Side-chain changes in a minibinder against a helix-turn-helix regulator

The site on this helix-turn-helix transcriptional regulator from Actinomycetota posed a problem of mixed chemistry. Its aromatic and aliphatic side chains lay among charged and polar ones, so a binder had to cover nonpolar surface while offering partners to polar groups that it took out of water.

Target sequence: MMANRSRWEDIKSRRGEPSAATRAGIEQDLALGQLIHDLRVAAGLSQRELAERMGTTQSVISRLEEGGGVRNRIDTLARVATALGRHLVLSFPAEMPDHLEDAVRVA

Starting 80-residue minibinder: DPYWWLGVKTPQKKSEAIWLLEKQIKMLVSRVEKGTTKDYTPEQLRAKFENLILGLAYLADYDAEQIIKDMGLEKYLKDN

This is the structural model for those sequences.
Amino acid sequence: MMANRSRWEDIKSRRGEPSAATRAGIEQDLALGQLIHDLRVAAGLSQRELAERMGTTQSVISRLEEGGGVRNRIDTLARVATALGRHLVLSFPAEMPDHLEDAVRVA
Amino acid sequence: DPYWWLGVKTPQKKSEAIWLLEKQIKMLVSRVEKGTTKDYTPEQLRAKFENLILGLAYLADYDAEQIIKDMGLEKYLKDN
């Protein structure tokens, strides 16, 4: 309410921002990580349990949920979807739908 | 280094890493506040916050304690 801008925000602006395209890509990775996180929690699985289903480690799951560059890894996304009892679907609609459940727009 | 894959050798890559780290801190805050981090101990959560903040401080060449104050993160780092 009182502060218009934190000192941290001022420091960031002096160092420059990434391009809009770069920011969009990072946001897409973060959104995918968040979706994986939400679906895992909804399934009642720990990160370790999900990792076991995928034949990997908890630290890999943690990195995926933190947005570790997953949008360029369809094979990884498919493995996660399968481990969650879900399906990965890529769609190319002519118009953007009003609502998509359990989905992330990447273009 | 949780951001080894970003390759922070250039000003542009450094800017990307700083932007990402701040977003990851905010995302972790949101998950804690929503109660979706229950399979971590308090010590593990504190370590996750510390690692992100220290990485951010290092890349931004800025004081970690000041980041904690500026972003309002004190409660996630306090002992028992």

All complexes were predicted and all outcomes came from scoring their interfaces, so nothing was measured. Each candidate was compared with the parent sequence, meaning the best design up to that point, and every change was made in the binder.

1. Arg31His was predicted to impair binding. In binder helix 1, arginine had hydrogen-bonded to target Gln34 and the Glu65 backbone while lying against His37 and Glu65. Histidine kept the Gln34 and His37 contacts but lost Glu65, probably because it was too short.

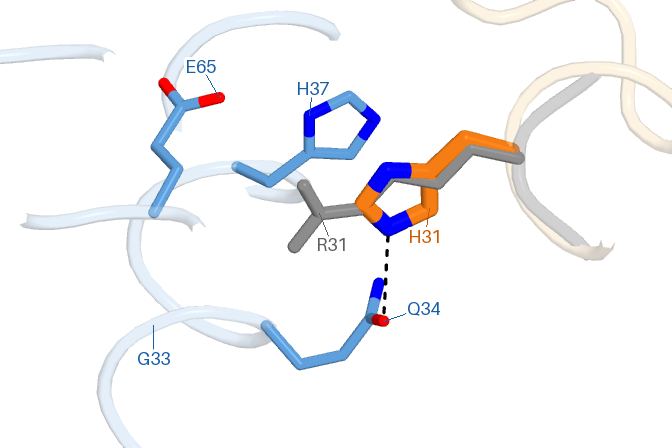
Arg31His beside target Gln34, His37 and Glu65, with the old side chain gray, the new one orange and target residues blue. The close-ups each come from a single predicted structure, whose polar contacts are dashed; some don't hold up in repeat predictions, and the text doesn't count them.

2. Arg31Asp+Asp61Leu was far inferior by the score. Binder Arg31 had linked target Gln34, His37 and Glu65, whereas the binder's loop residue Asp61 had only grazed target Arg15. Neither replacement could be placed reliably, so contacts could not apportion the blame.

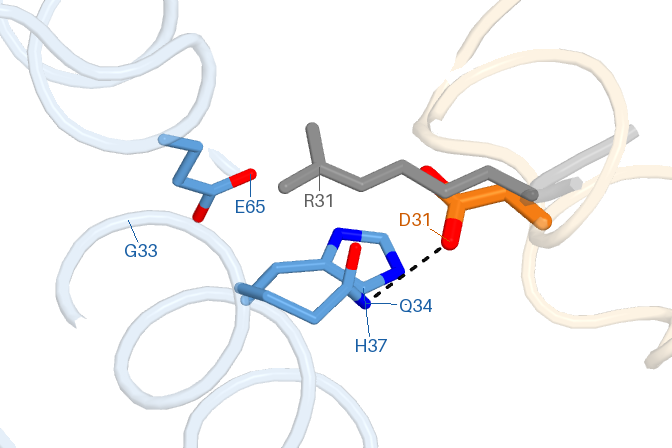
Arg31Asp with target Gly33, Gln34, His37 and Glu65.

3. With Trp19Tyr+Ile67Phe, the modelled interface improved. In helix 1, tyrosine preserved tryptophan's packing against target Pro18, Arg23 and Ile26 and added a hydrogen bond to Glu27, a natural partner for a hydroxyl. In helix 3, phenylalanine replaced isoleucine against target Trp8. Either change could have helped, and both entered the parent sequence.

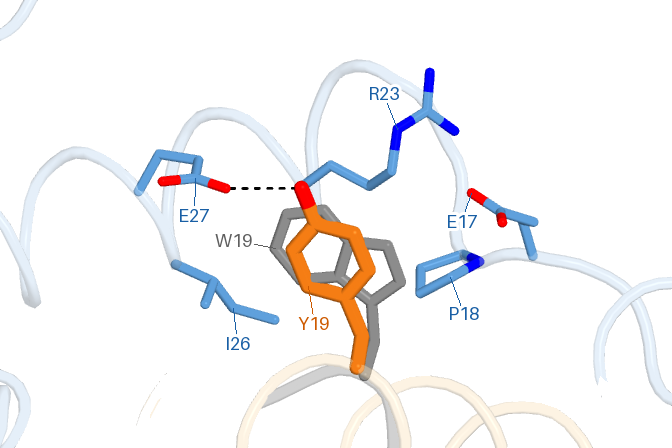
Trp19Tyr among target Pro18, Arg23, Ile26 and Glu27.

4. Ser15Ala was predicted to improve binding. This helix 1 serine had only skimmed the target loop from Gly16 to Pro18, whereas alanine settled against Pro18. A methyl group plausibly suited the nonpolar proline ring better than a hydroxyl did. The change was carried forward.

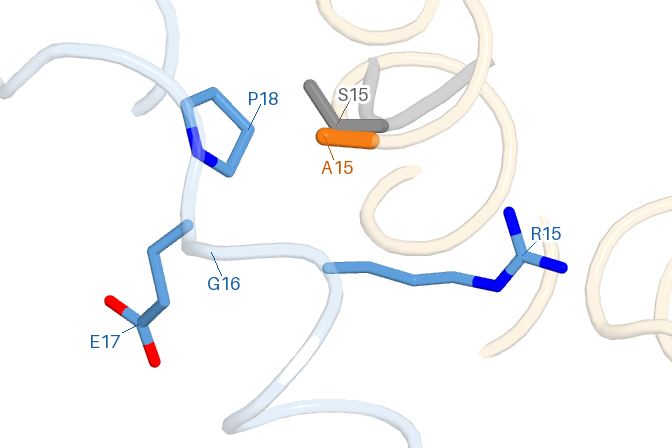
Ser15Ala beside target Gly16, Glu17 and Pro18.

5. Lys69Tyr left the modelled interface about as good as before and was not kept. The helix 3 lysine had scarcely reached target Met1, and tyrosine found no lasting partner, suggesting a position outside the working interface.

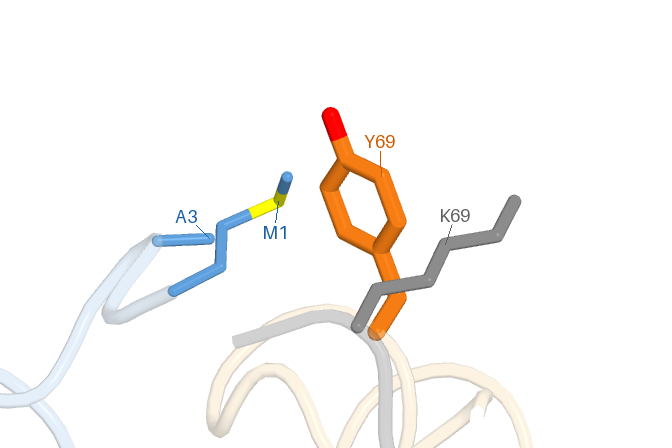
Lys69Tyr with target Met1 and Ala3.

6. Glu50Arg+Phe67Ile was comparable by the score, so the parent sequence stood. Neither side chain at position 50, in helix 2, engaged the target steadily, and isoleucine met target Trp8 as phenylalanine had. This reversal pointed to binder Tyr19 as the likelier source of candidate 3's gain, although the accompanying change made the test imperfect.

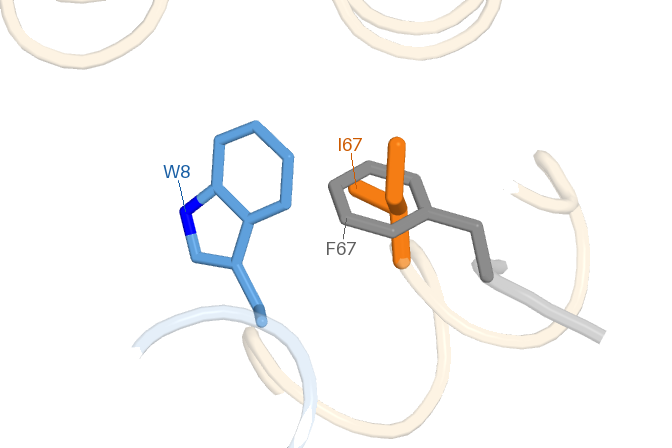
Phe67Ile beside target Trp8.

7. Asp39Glu was predicted to leave binding essentially unchanged. The longer acid in this binder loop retained the salt bridge to target Arg40 and packing against Gln47, but lost the Ser46 contact and hydrogen bonds to Gln47 and Gln58. The charge pairing may have mattered more than those bonds.

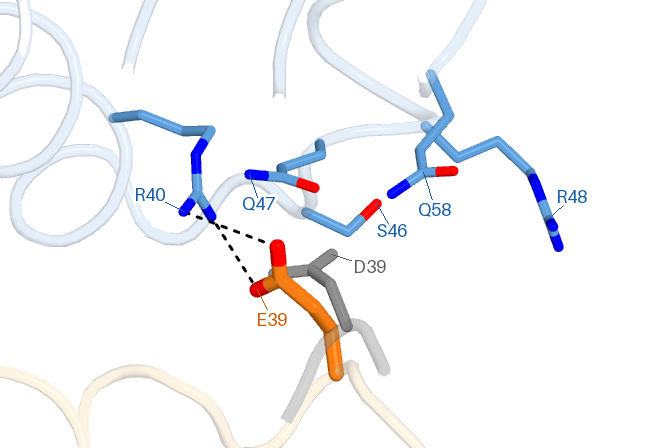
Asp39Glu with target Arg40, Ser46, Gln47 and Gln58.

8. Glu16Asp+Asp70Glu was roughly level with the parent sequence by the score. The shortened acid in helix 1 still rested against target Pro18 and Thr22. The lengthened one in helix 3 exchanged target Asn4 for Ser6 and a hydrogen bond to the Trp8 backbone. Both charges were conserved, and gains and losses elsewhere may have offset each other.

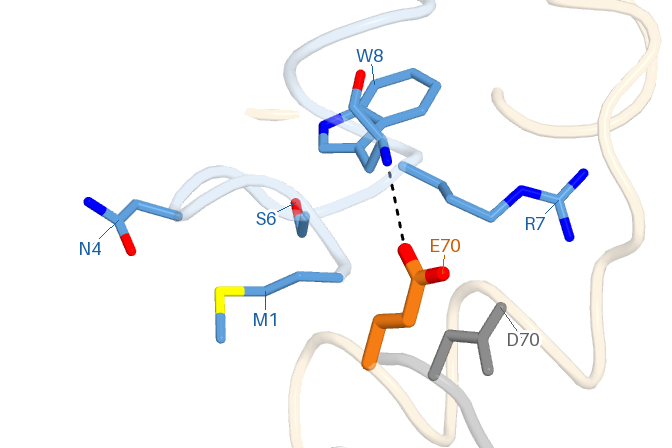
Asp70Glu near target Asn4, Ser6 and Trp8.

9. With Arg31Glu, the modelled interface deteriorated sharply. Arginine's network gave way to a glancing contact with target Gln34, and binder Thr36 lost its hold on target His37 and Val41. Glutamate could not replace arginine as a hydrogen-bond donor, and target Glu65 may also have repelled it.

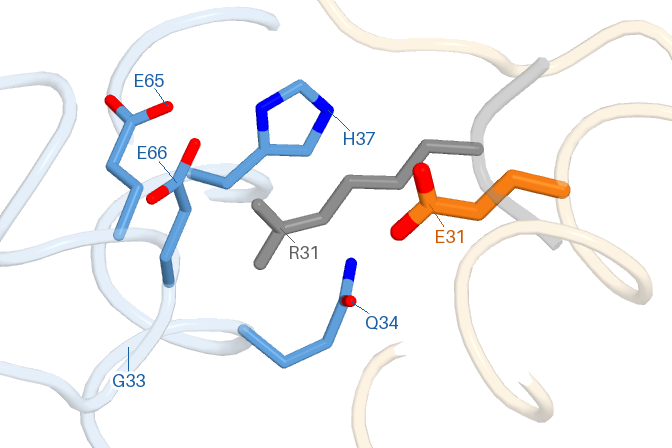
Arg31Glu with target Gln34, His37, Glu65 and Glu66.

10. Tyr62Met made little difference to predicted binding. From this binder loop, tyrosine had covered target Arg7, Trp8 and Ile11, while methionine covered only Trp8 and Ile11. A flexible nonpolar chain apparently served about as well as a ring.

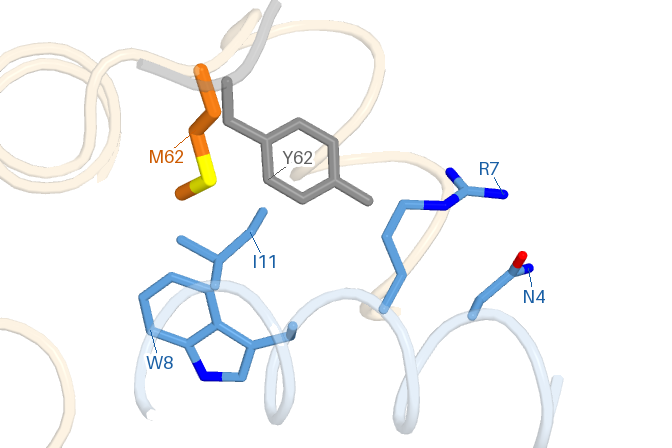
Tyr62Met beside target Arg7, Trp8 and Ile11.

11. Met27Val+Ala60Glu was about equal by the score. In helix 1, valine gave up methionine's packing against target Leu30 and Glu66. In helix 2, glutamate traded alanine's contact with target Trp8 for Ile11 and a salt bridge to Arg15, while binder Asp61 lost its own bridge to that arginine. The changes may have been individually neutral or may have cancelled.

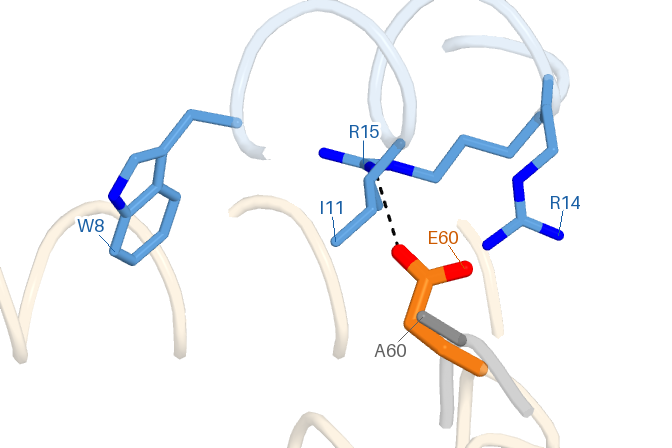
Ala60Glu with target Trp8, Ile11 and Arg15.

12. With Met27Leu, the modelled interface neither improved nor deteriorated appreciably. Leucine merely brushed target Leu30, Gln34 and Glu65, so methionine's closer fit against Leu30 and Glu66 seemed dispensable, at least with a nonpolar substitute.

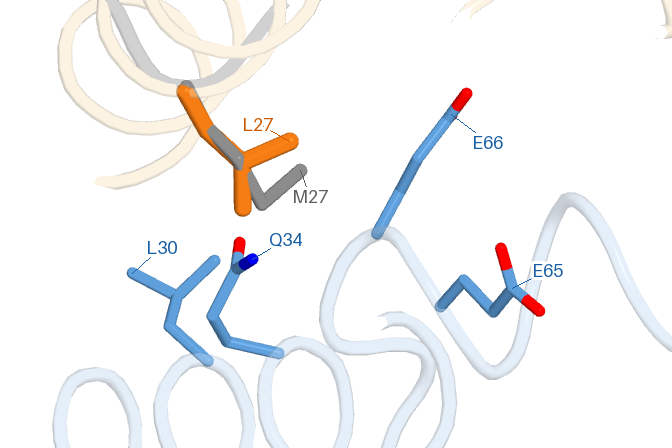
Met27Leu near target Leu30, Gln34, Glu65 and Glu66.

13. Glu22Leu+Met27His was predicted to impair binding severely. Leucine in helix 1 stayed against target Trp8 but lost glutamate's hydrogen bond to it and the salt bridge to Lys12. Histidine kept target Leu30, lost Glu66 and put a polar ring where methionine had been. This candidate alone could not separate the effects.

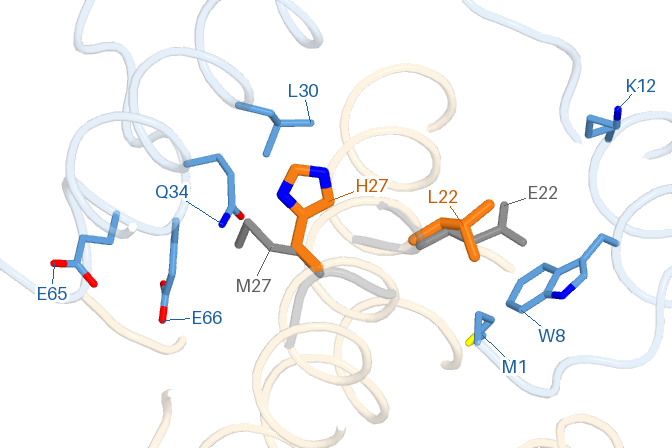
Glu22Leu+Met27His with target Trp8, Lys12, Leu30 and Glu66.

14. Arg31Thr+Met71Ile was greatly inferior by the score. Of arginine's target partners, threonine retained only His37, while isoleucine in helix 3 preserved methionine's contact with target Trp8. The lost hydrogen bonds at binder position 31 were the likelier cause, though neither change was tested alone.

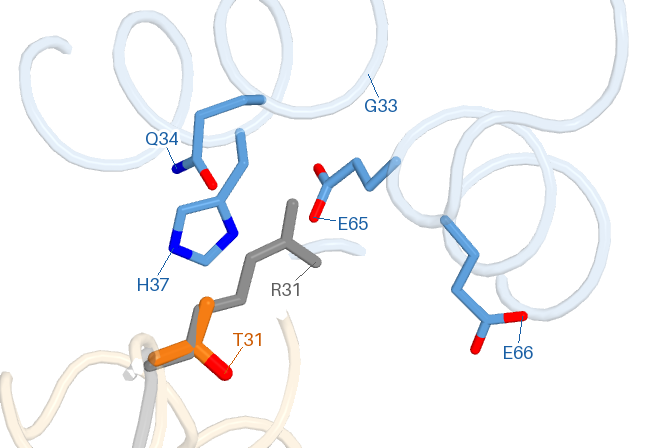
Arg31Thr beside target Gln34, His37 and Glu65.

15. Met71Trp was predicted to have little effect on binding. Both side chains leaned on target Trp8, and the larger ring gained no new partner. The position seemed to accommodate bulk without rewarding it.

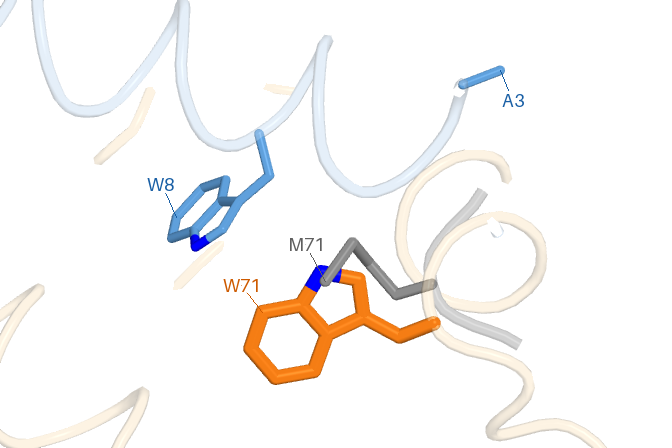
Met71Trp with target Ala3 and Trp8.

16. Glu22Tyr was on a par with the parent sequence by the score. Tyrosine lay against target Trp8 without glutamate's hydrogen bond or its salt bridge to Lys12. Those losses alone were therefore unlikely to explain candidate 13, leaving binder His27, a poorer fit of Leu22, or their combination as possible causes.

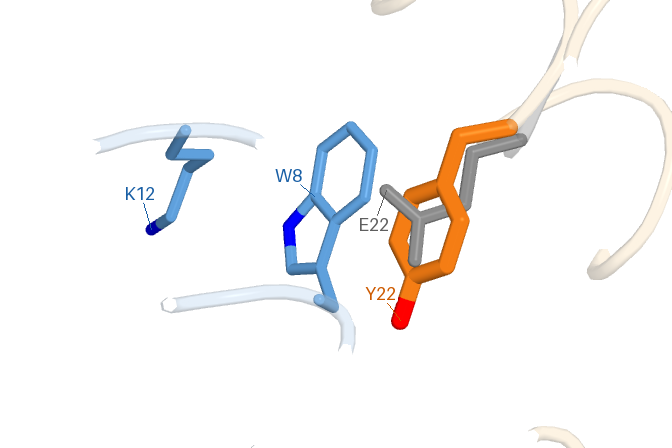
Glu22Tyr beside target Trp8 and Lys12.

17. With Arg31Val, the modelled interface deteriorated greatly. Valine touched target His37 but could not supply arginine's hydrogen bonds to Gln34 and the Glu65 backbone. Together with the milder penalty for histidine, which had kept the Gln34 bond, this suggested that the position needed both reach and hydrogen bonding.

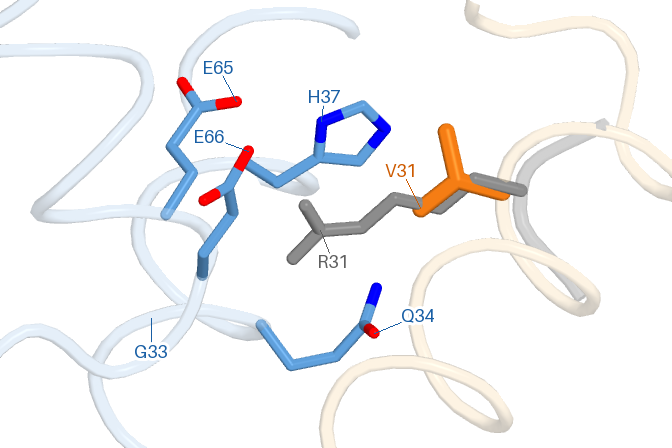
Arg31Val with target Gln34, His37 and Glu65.

The best design overall was candidate 4, which carried Ser15Ala+Trp19Tyr+Ile67Phe. It was far superior to the start by the score, and its interface was predicted with confidence.

Final sequence: DPYWWLGVKTPQKKAEAIYLLEKQIKMLVSRVEKGTTKDYTPEQLRAKFENLILGLAYLADYDAEQFIKDMGLEKYLKDN

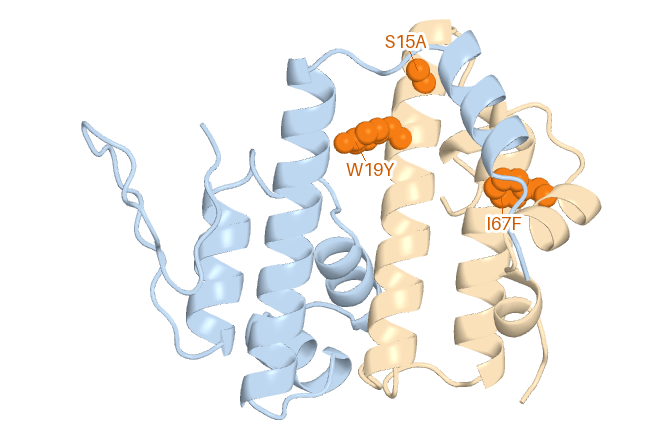
The whole final complex, with the target pale blue, the binder pale orange and the Ser15Ala+Trp19Tyr+Ile67Phe side chains as orange spheres.

The predictions most clearly favored arginine at binder position 31, reaching target Gln34, His37 and Glu65. Along the same helix, they favored a small nonpolar alanine at 15 against target Pro18 and, less certainly, tyrosine at 19, which combined ring packing with a hydrogen bond to target Glu27. Binder positions 62, 67 and 71 surrounded target Trp8 and accepted either aromatic or other nonpolar side chains. Position 39 accepted either acid opposite target Arg40, position 22 glutamate or tyrosine, and position 27 methionine or leucine. The choices to avoid, by these predictions, were the Glu22Leu+Met27His pair and shorter replacements for binder Arg31, especially acidic or beta-branched ones.